The starting design is a 67-residue minibinder that lays two helices against a phage tail protein. Every structure and binding outcome described here comes from computation, not measurement.

Target: MISAVGIKRILFADTNVVTADITPEIAKTLISAAITAKNEVQNVHGETWQIEESEASVTGYKNQLNGQNYRYDTTLGDITPAFSIGQYDWKTKAALMGGAVVETGADANKVAVGWKRPLTKDVINKALFCLTEDNVWFIFPNVQIVAREANTDKAIAIAVRGLVQTPTVEGVSSEYNYDEDAVKALTA

Starting design: SRKMTKKDFEKKALAILKDFERKVAKAEKEGKRKGQEHLGDKEKQKLYEEFTRNMQQLRRDAKKANQ

Predicted starting complex, target first:
Amino acid sequence: MISAVGIKRILFADTNVVTADITPEIAKTLISAAITAKNEVQNVHGETWQIEESEASVTGYKNQLNGQNYRYDTTLGDITPAFSIGQYDWKTKAALMGGAVVETGADANKVAVGWKRPLTKDVINKALFCLTEDNVWFIFPNVQIVAREANTDKAIAIAVRGLVQTPTVEGVSSEYNYDEDAVKALTA
Amino acid sequence: SRKMTKKDFEKKALAILKDFERKVAKAEKEGKRKGQEHLGDKEKQKLYEEFTRNMQQLRRDAKKANQ
């Protein structure tokens, strides 16, 4: 197995598309569906990609009468994928920051021409599919997206952080890693 | 209520995904035949929305079965 170093592609989807354990066959098909829907973050700067897992914490439960801890629970650390995008279409901005794409035209000829910020910030949850430069898919079925406009040197980017959450469907893990070649071979 | 197995939901999820793939392939073929591939893209988006609703329903069914 080769270590992951940078990022080539980031795809996103509604968390509702994850309905069962993500086997390699399901992963391939979910990835294909996201590509078909054009749910791909454009122009990801690979060197801004990072993933961090924070330290676990320990919570003691006390007997209120004597103050003695009678149980310890361990809370696993947070998993935080992060990346920046320097150019994006209005659909991607709405998917990551909420709000609305502004369109002009009629019916089949509607064209996205802008974006407007929501008056209240909705919680945004997505499934993320991240392909590393050494061809490993990192799949996070339930991620709260925290995104903001950020200045870089002479550009406005979207800085994205993901807060990985426990999936709400029984038997689904919070993270899957699959070699791209193995997933692609299932499609042949 | 009776539990559906983990494999049962995986099988149903894969069936919904395969049905989506078939419908997308048909939409791509029709868009090419008409020389209007951008209109095929709009049909694919509609199919994706239908797929998402079907997966959402399966997700609700899975939660209900596991209560």
């Amino acid at each position: 197995m080769i270590s992951a170093v940078g990022i080539k592609r980031i795809l996103f989807a509604d968390t509702n598309v994850v309905t069962a354990d993500i086997t390699p066959e399901i992963a391939k098909t979910l990835i294909s569906a996201a590509i078909t829907a054009k749910n791909e973050v454009q122009n990801v700067h690979g060197e801004t990609w990072q993933i961090e897992e924070s330290e676990a914490s320990v919570t003691g439960y006390k007997n209120q009468l004597n103050g003695q801890n009678y149980r310890y629970d361990t809370t696993l650390g947070d998993i935080t994928p992060a990346f920046s995008i320097g150019q994006y279409d209005w659909k991607t901005k709405a998917a990551l920051m909420g709000g609305a794409v502004v369109e002009t035209g009629a019916d089949a000829n509607k064209v996205a021409v802008g974006w407007k910020r929501p008056l209240t910030k909705d919680v945004i949850n997505k499934a993320l599919f991240c392909l590393t430069e050494d061809n490993v898919w990192f799949i996070f079925p339930n991620v709260q997206i925290v995104a903001r406009e950020a200045n870089t040197d002479k550009a406005i980017a979207i800085a994205v952080r993901g807060l990985v959450q426990t999936p709400t469907v029984e038997g689904v893990s919070s993270e899957y890693n699959y070699d791209e070649d193995a997933v692609k071979a299932l499609t042949a | 209520s009776r539990k559906m197995t983990k494999k049962d939901f995986e099988k149903k999820a894969l069936a919904i995904l395969k049905d989506f793939e078939r419908k997308v392939a048909k939409a791509e073929k029709e868009g090419k035949r008409k020389g209007q591939e951008h209109l095929g893209d709009k049909e694919k988006q509609k199919l994706y929305e239908e797929f998402t609703r079907n997966m959402q329903q399966l997700r609700r069914d899975a939660k209900k079965a596991n209560q």

Target residues are always labelled as such, and all others are the binder's. Leu17 and Phe20 on helix 1 join Tyr48 and Phe51 on helix 2 to cover a target helix bearing Thr29, Leu30, Ala33, Thr36 and Ala37. Around this patch, Lys6 and Asp41 form salt bridges and Arg59 forms hydrogen bonds. Each trial mutates the parent sequence, meaning the best design so far, and is compared with it.

Q: Asp41 pairs with target Lys38, while Lys63, further along helix 2, has no lasting contact. With Asp41Glu/Lys63Glu, is the binder predicted to hold on any differently?

A: Yes, it is predicted to hold on better, and both mutations are kept. Glu41 retains the salt bridge, and Glu63 hydrogen-bonds to target Thr168. The longer reach at 41 or the new bond may help.

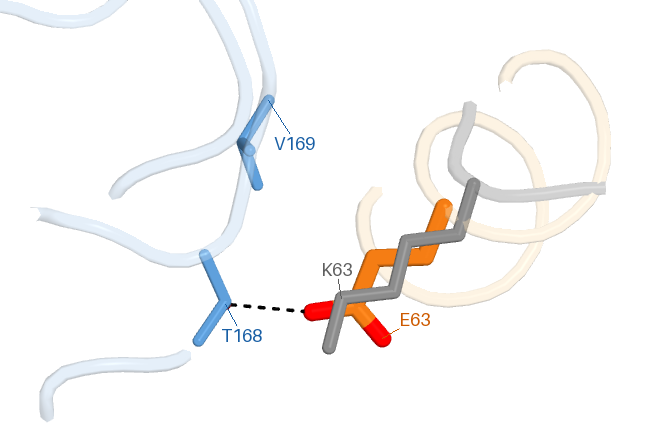
Lys63Glu beside target Thr168 and Val169, with the old side chain gray, the new one orange and target residues blue. The close-ups each come from a single predicted structure, whose polar contacts are dashed; the text goes by what most predictions agree on, which may be fewer bonds.

Q: Ala13 on helix 1 grazes target Thr19 and Ile26. Arg59 on helix 2 hydrogen-bonds to the target's Thr168 and Thr15 backbone. Is Ala13Glu/Arg59Ala expected to bind worse than the parent sequence?

A: Yes, predicted binding is far worse, and no reliable pose emerges. Alanine cannot replace arginine's hydrogen bonds, and a charge near target Ile26 may add to the cost.

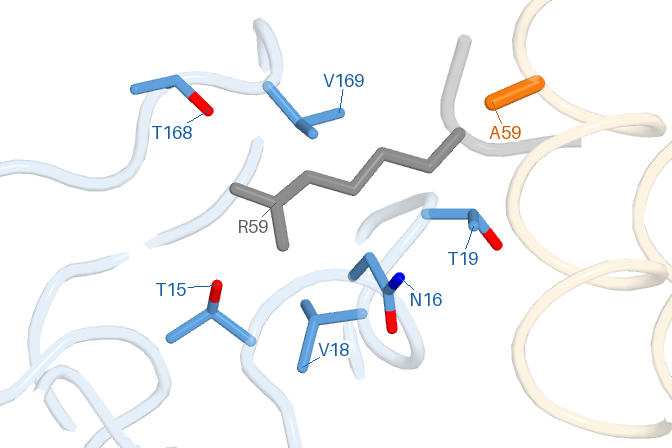
Arg59Ala among target Thr15, Asn16, Thr168 and Val169.

Q: Phe20 rests on target Ala33 and Thr36, and Gln56 on helix 2 meets target Asn16. What does Phe20Lys/Gln56Asn do to predicted binding?

A: It greatly weakens predicted binding, leaving the binder's placement uncertain. Burying lysine's charge on a largely nonpolar patch is the likelier cause, though shortening residue 56 could contribute.

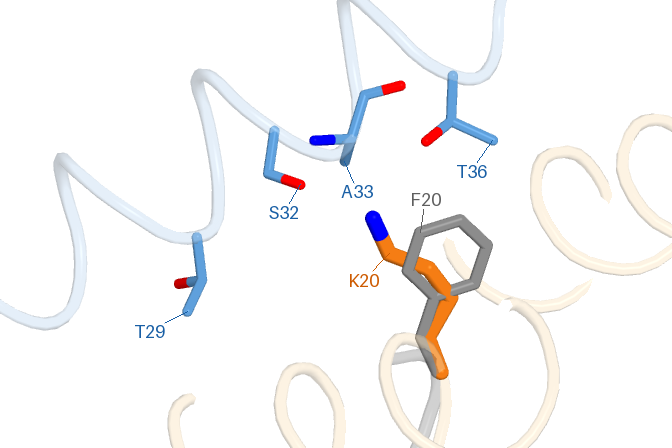
Phe20Lys, laid onto the parent's pose, near target Thr29, Ser32, Ala33 and Thr36.

Q: Glu41 pairs with target Lys38, and Arg59 lies against target Thr15, Asn16 and Val169. Does Glu41Met/Arg59Gln favor or disfavor modelled binding?

A: It strongly disfavors modelled binding, and no dependable pose is found. Both positions lose their charge, so methionine cannot form the salt bridge, and glutamine may also fall short of arginine's partners.

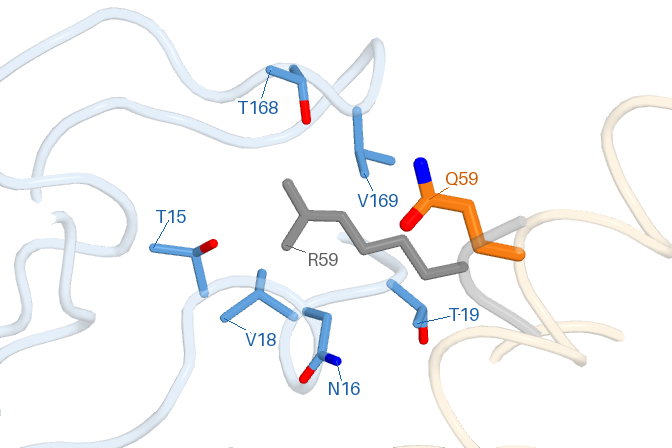
Arg59Gln with target Thr15, Asn16, Thr168 and Val169.

Q: Phe9 on helix 1 brushes target Thr19 and Ala20, while Gln45 on helix 2 hydrogen-bonds to the backbone of target Thr36. Does Phe9Leu/Gln45Glu strengthen predicted binding?

A: Yes, predicted binding strengthens, and both mutations carry forward. Leu9 still makes only light contact and Glu45 has no steady partner. Arg59 gains a hydrogen bond to target Asn16, but Glu63 loses its own, so the contacts do not clearly explain the gain.

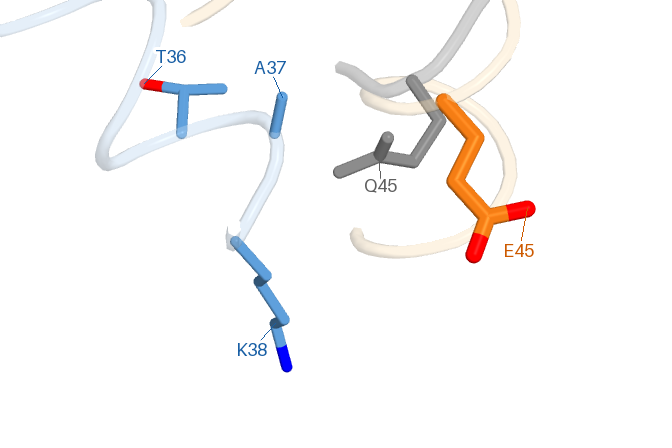
Gln45Glu beside target Thr36, Ala37 and Lys38.

Q: Lys42 on helix 2 only just reaches target Ala108. Is Lys42Val expected to make the binder stickier?

A: No, it is predicted to be about equally sticky, so the parent sequence stands. Val42 settles against target Ala108, but this small nonpolar contact apparently adds little.

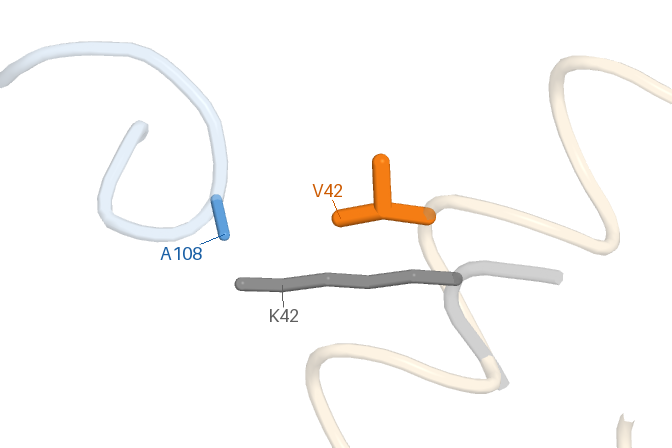
Lys42Val next to target Ala108.

Q: Glu10 on helix 1 sits near the like charge of target Asp21, and Glu41 pairs with target Lys38. Does Glu10Met/Glu41Tyr change the predicted hold?

A: Yes, the predicted hold loosens, and neither mutation is kept. Met10 contacts target Ala20, Asp21, Thr23 and Ile26, while Tyr41 leans on target Lys38. Losing the salt bridge may outweigh the added packing and relieved repulsion.

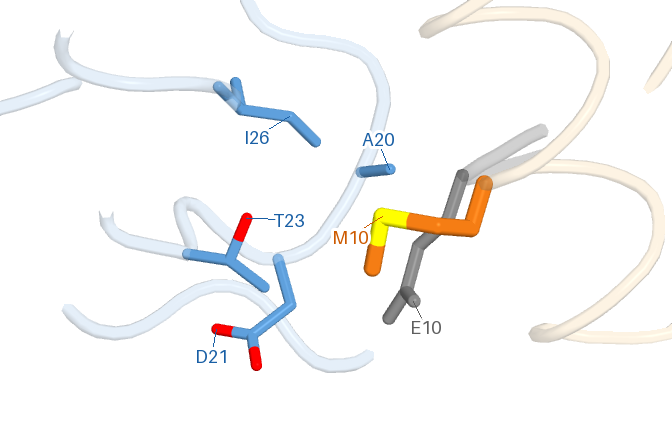
Glu10Met among target Ala20, Asp21, Thr23 and Ile26.

Q: Leu14 on helix 1 presses against target Glu25. Is the design predicted to be a worse binder after Leu14Ala?

A: No, it is predicted to bind better, and Ala14 is kept. Alanine hardly reaches the target and the binder shifts, with Glu10 leaving target Asp21 and hydrogen-bonding to target Thr23. Removing a bulky nonpolar group from beside a charge probably lets the helix seat more comfortably.

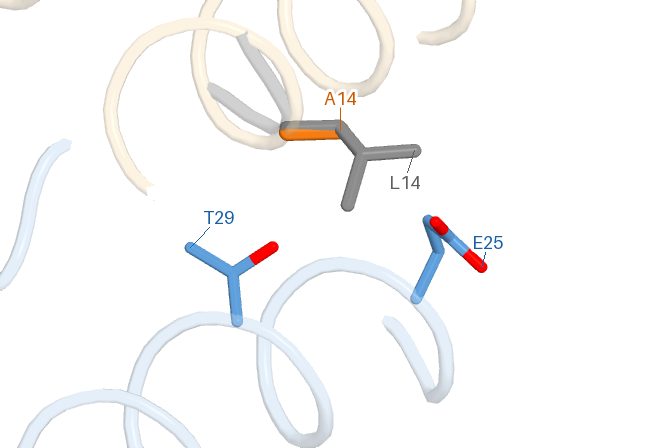
Leu14Ala near target Glu25 and Thr29, with the old binder laid onto the new pose.

Q: Phe51 nestles among target Val17, Thr29 and Ala33. What does Phe51Tyr do to computed binding?

A: It weakens computed binding sharply. Tyr51 keeps target Val17 and Ala33 but loses target Thr29, and Tyr48 slips off target Ala33. The only addition is a hydroxyl, which suggests that this site lacks the room or the polar partner for one.

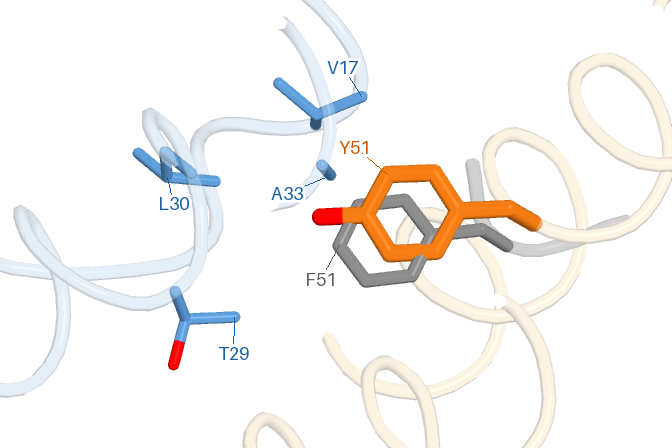
Phe51Tyr among target Val17, Thr29, Leu30 and Ala33.

Q: On helix 2, Tyr48 covers target Ala33 and Ala37, and Met55 touches target Val17 and Thr19. Is Tyr48Phe/Met55Trp predicted to favor or disfavor binding?

A: It is predicted to disfavor binding heavily, although both new residues touch more of the target. Phe48 adds target Ala13 and Val17, and Trp55 reaches target Ile26, Thr29 and Leu30. Glu10 loses its hydrogen bond and packing, so the large indole may be crowding helix 1, but neither mutation is tested alone.

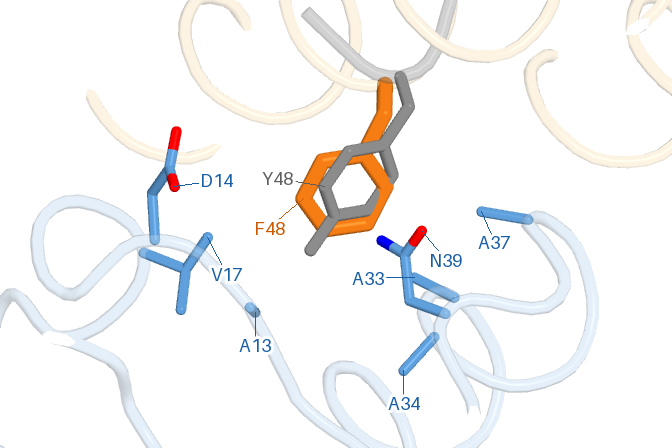
Tyr48Phe with target Ala13, Val17, Ala33 and Ala37.

Q: In the current pose, Lys42 forms a salt bridge with target Glu103, and Glu45 with target Lys91. Does Lys42Glu/Glu45Asp strengthen modelled binding?

A: No, modelled binding stays about the same, and the parent sequence remains. Asp45 preserves its bridge, while Glu42 faces the like charge of target Glu103. Tolerance of that reversal suggests the pairing at 42 matters little here.

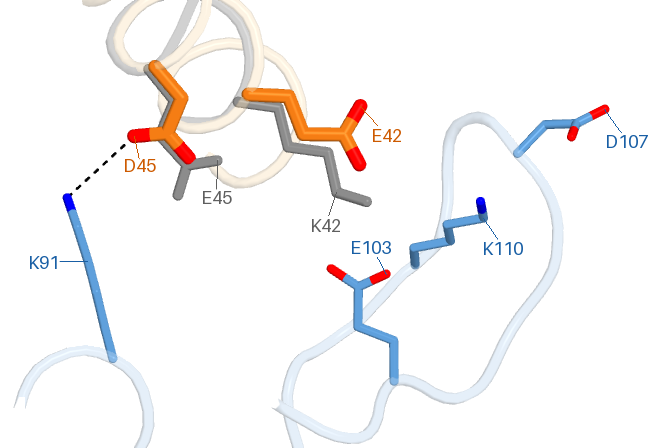
Lys42Glu/Glu45Asp near target Lys91, Glu103, Asp107 and Lys110.

Q: Glu21 on helix 1 skims target Ser32 and Thr36, while Thr52 on helix 2 fits against target Asp14, Asn16 and Val17. Is Glu21Phe/Thr52Lys predicted to be stickier?

A: No, it is predicted to be far less sticky, with no trustworthy pose. A long, charged lysine may not fit threonine's close quarters, though the new ring at 21 could also interfere.

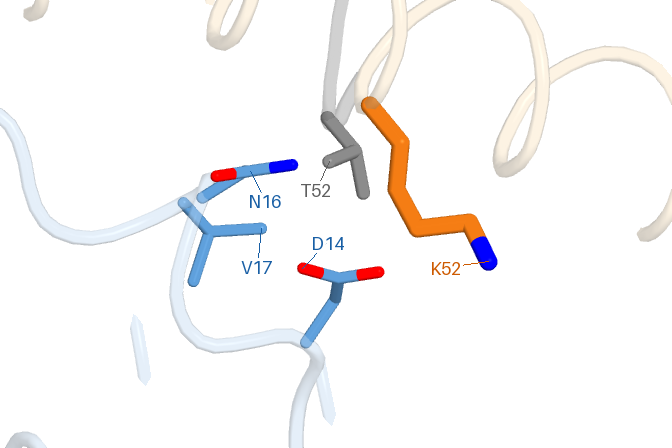
Thr52Lys beside target Asp14, Asn16 and Val17.

Q: Phe20 spans target Ala33, Thr36 and Ala37, and Glu45 pairs with target Lys91. If we swap in Phe20Met/Glu45Ala, does the modelled grip change?

A: Yes, the modelled grip is much weaker. The binder adopts a different pose, with Met20 on target Thr29 and Ala45 scarcely meeting target Thr36. The flat ring, the salt bridge or both probably help fix the parent's orientation.

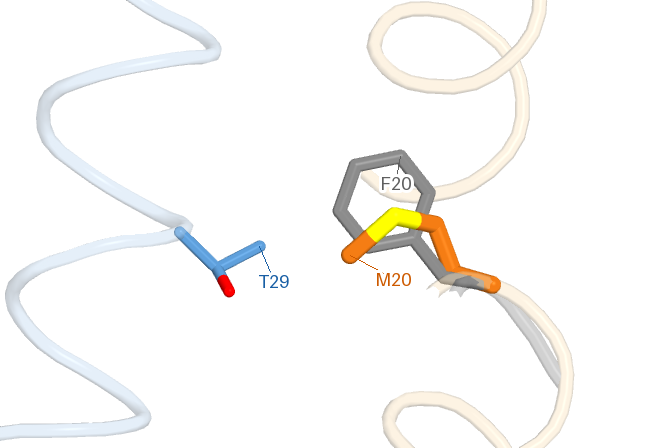
Phe20Met near target Thr29, with the old binder laid onto the new pose.

Q: Early in helix 2, His38 lightly touches target Ala108 and Lys110, and Lys44 sits near the like charge of target Lys38. Is His38Tyr/Lys44Arg predicted to bind worse than the parent sequence?

A: No, it is predicted to bind better, and both mutations are kept. Tyr38 hydrogen-bonds to target Glu103 and lies against target Lys110, Val111 and Ala112. Arg44 hydrogen-bonds to the backbone of target Ala37. Together, the larger side chains seem to outweigh Glu41's lost salt bridge and Arg44's closeness to target Lys91.

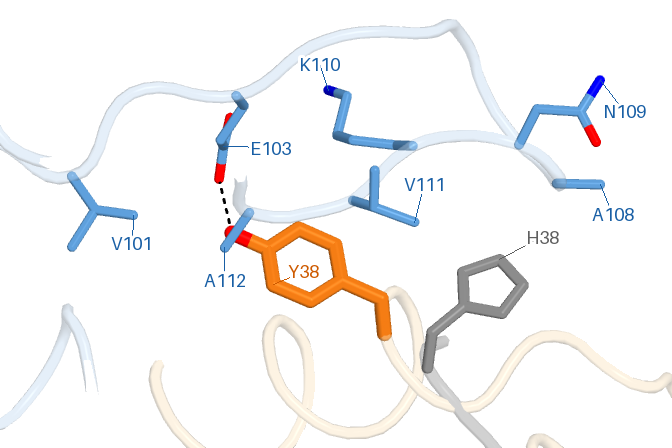
His38Tyr with target Glu103, Lys110, Val111 and Ala112.

Q: Glu21 now rests on target Thr36, and Leu39 on helix 2 meets Asp107 in a target loop. What does Glu21Gly/Leu39Met do to predicted binding?

A: Nothing notable; predicted binding holds steady, and the parent sequence is unchanged. Gly21 nearly loses contact, and Met39 lies against target Lys110. Neither original contact appears essential.

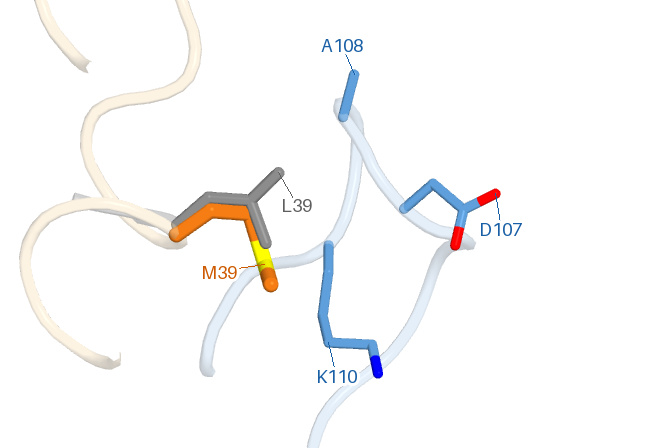
Leu39Met near target Asp107, Ala108 and Lys110.

Q: Phe20 covers target Ala33, Thr36 and Ala37, while Thr52 touches target Asn16 and Val17. Does Phe20Val/Thr52Tyr favor or disfavor computed binding?

A: It strongly disfavors computed binding, and the binder sits differently. Val20 only grazes target Thr29, while Tyr52 contacts target Ala13, Val17 and Ala33 and hydrogen-bonds to the target backbone. Shrinking one side of the core while enlarging the other plausibly spoils the fit.

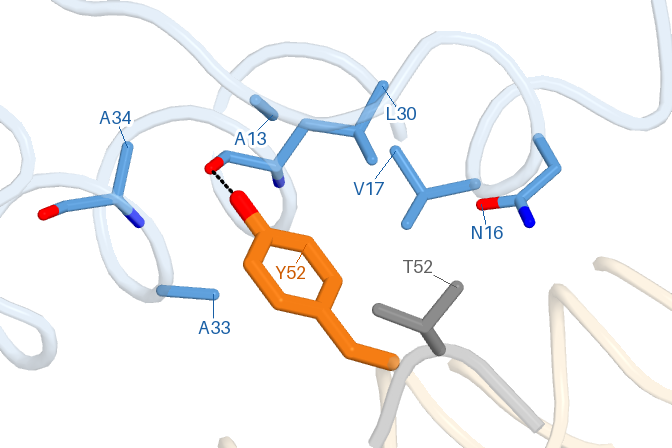
Thr52Tyr among target Ala13, Val17, Leu30, Ala33 and Ala34.

Q: Glu10 hydrogen-bonds to target Thr23 and lies along target Glu25 and Ile26, while Leu39 touches target Asp107. Is Glu10Gln/Leu39Gly expected to strengthen binding?

A: No, predicted binding gets weaker. Gln10 keeps the same contacts, but Gly39 merely brushes target Ala108. Glycine removes packing and may loosen the helix, though the lost charge at 10 cannot be excluded.

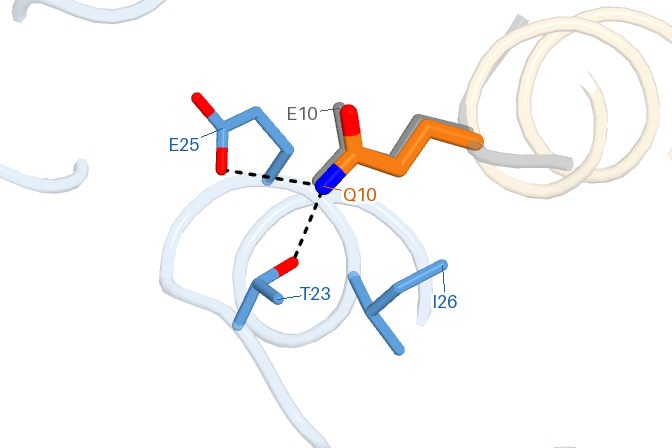
Glu10Gln beside target Thr23, Glu25 and Ile26.

Q: Phe51 sits against target Val17, Thr29 and Ala33, while Met55 now only skims target Val17, Thr19 and Leu30. Is Phe51Gly/Met55Gln predicted to make the binder stickier?

A: No, it is predicted to be much less sticky and cannot be placed with confidence. Removing the ring probably hollows out the nonpolar core, which a polar glutamine nearby is unlikely to repair.

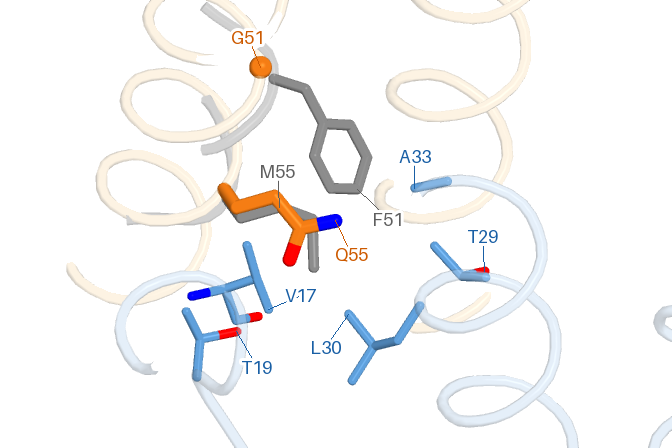
Phe51Gly/Met55Gln, laid onto the parent's pose, near target Val17, Thr19, Thr29, Leu30 and Ala33.

The best design overall carries Phe9Leu/Leu14Ala/His38Tyr/Asp41Glu/Lys44Arg/Gln45Glu/Lys63Glu. It is predicted to bind far better than the starting design, through a confidently modelled interface.

Final design: SRKMTKKDLEKKAAAILKDFERKVAKAEKEGKRKGQEYLGEKEREKLYEEFTRNMQQLRRDAEKANQ

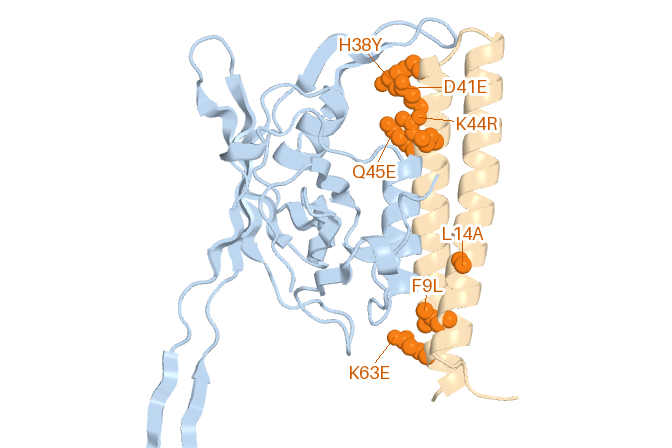
The whole final complex, with the target pale blue, the binder pale orange and side chains that differ from the start as orange spheres.

Against this target, the predictions favor a nonpolar core of Leu17, Phe20, Tyr48 and Phe51 over target Val17 and the target helix from Thr29 to Ala37. The evidence is clearest for phenylalanine at 51, where even tyrosine is costly. Every trial replacing Phe20, the compact Thr52 or the long, charged Arg59 also fares far worse, though always alongside a second mutation.

Around the core, the predictions favor a small residue at 14, a hydrogen-bonding side chain at 10 for target Thr23, and Tyr38 together with Arg44 to reach target Glu103 and the backbone of target Ala37. Either acidic residue serves at 45, and position 42 is tolerant. They argue against charged or polar groups at 20 and 51 and, less certainly, extra bulk at 52 or 55 and glycine at 39. Added contacts alone do not ensure better predicted binding, especially when they disturb the existing fit.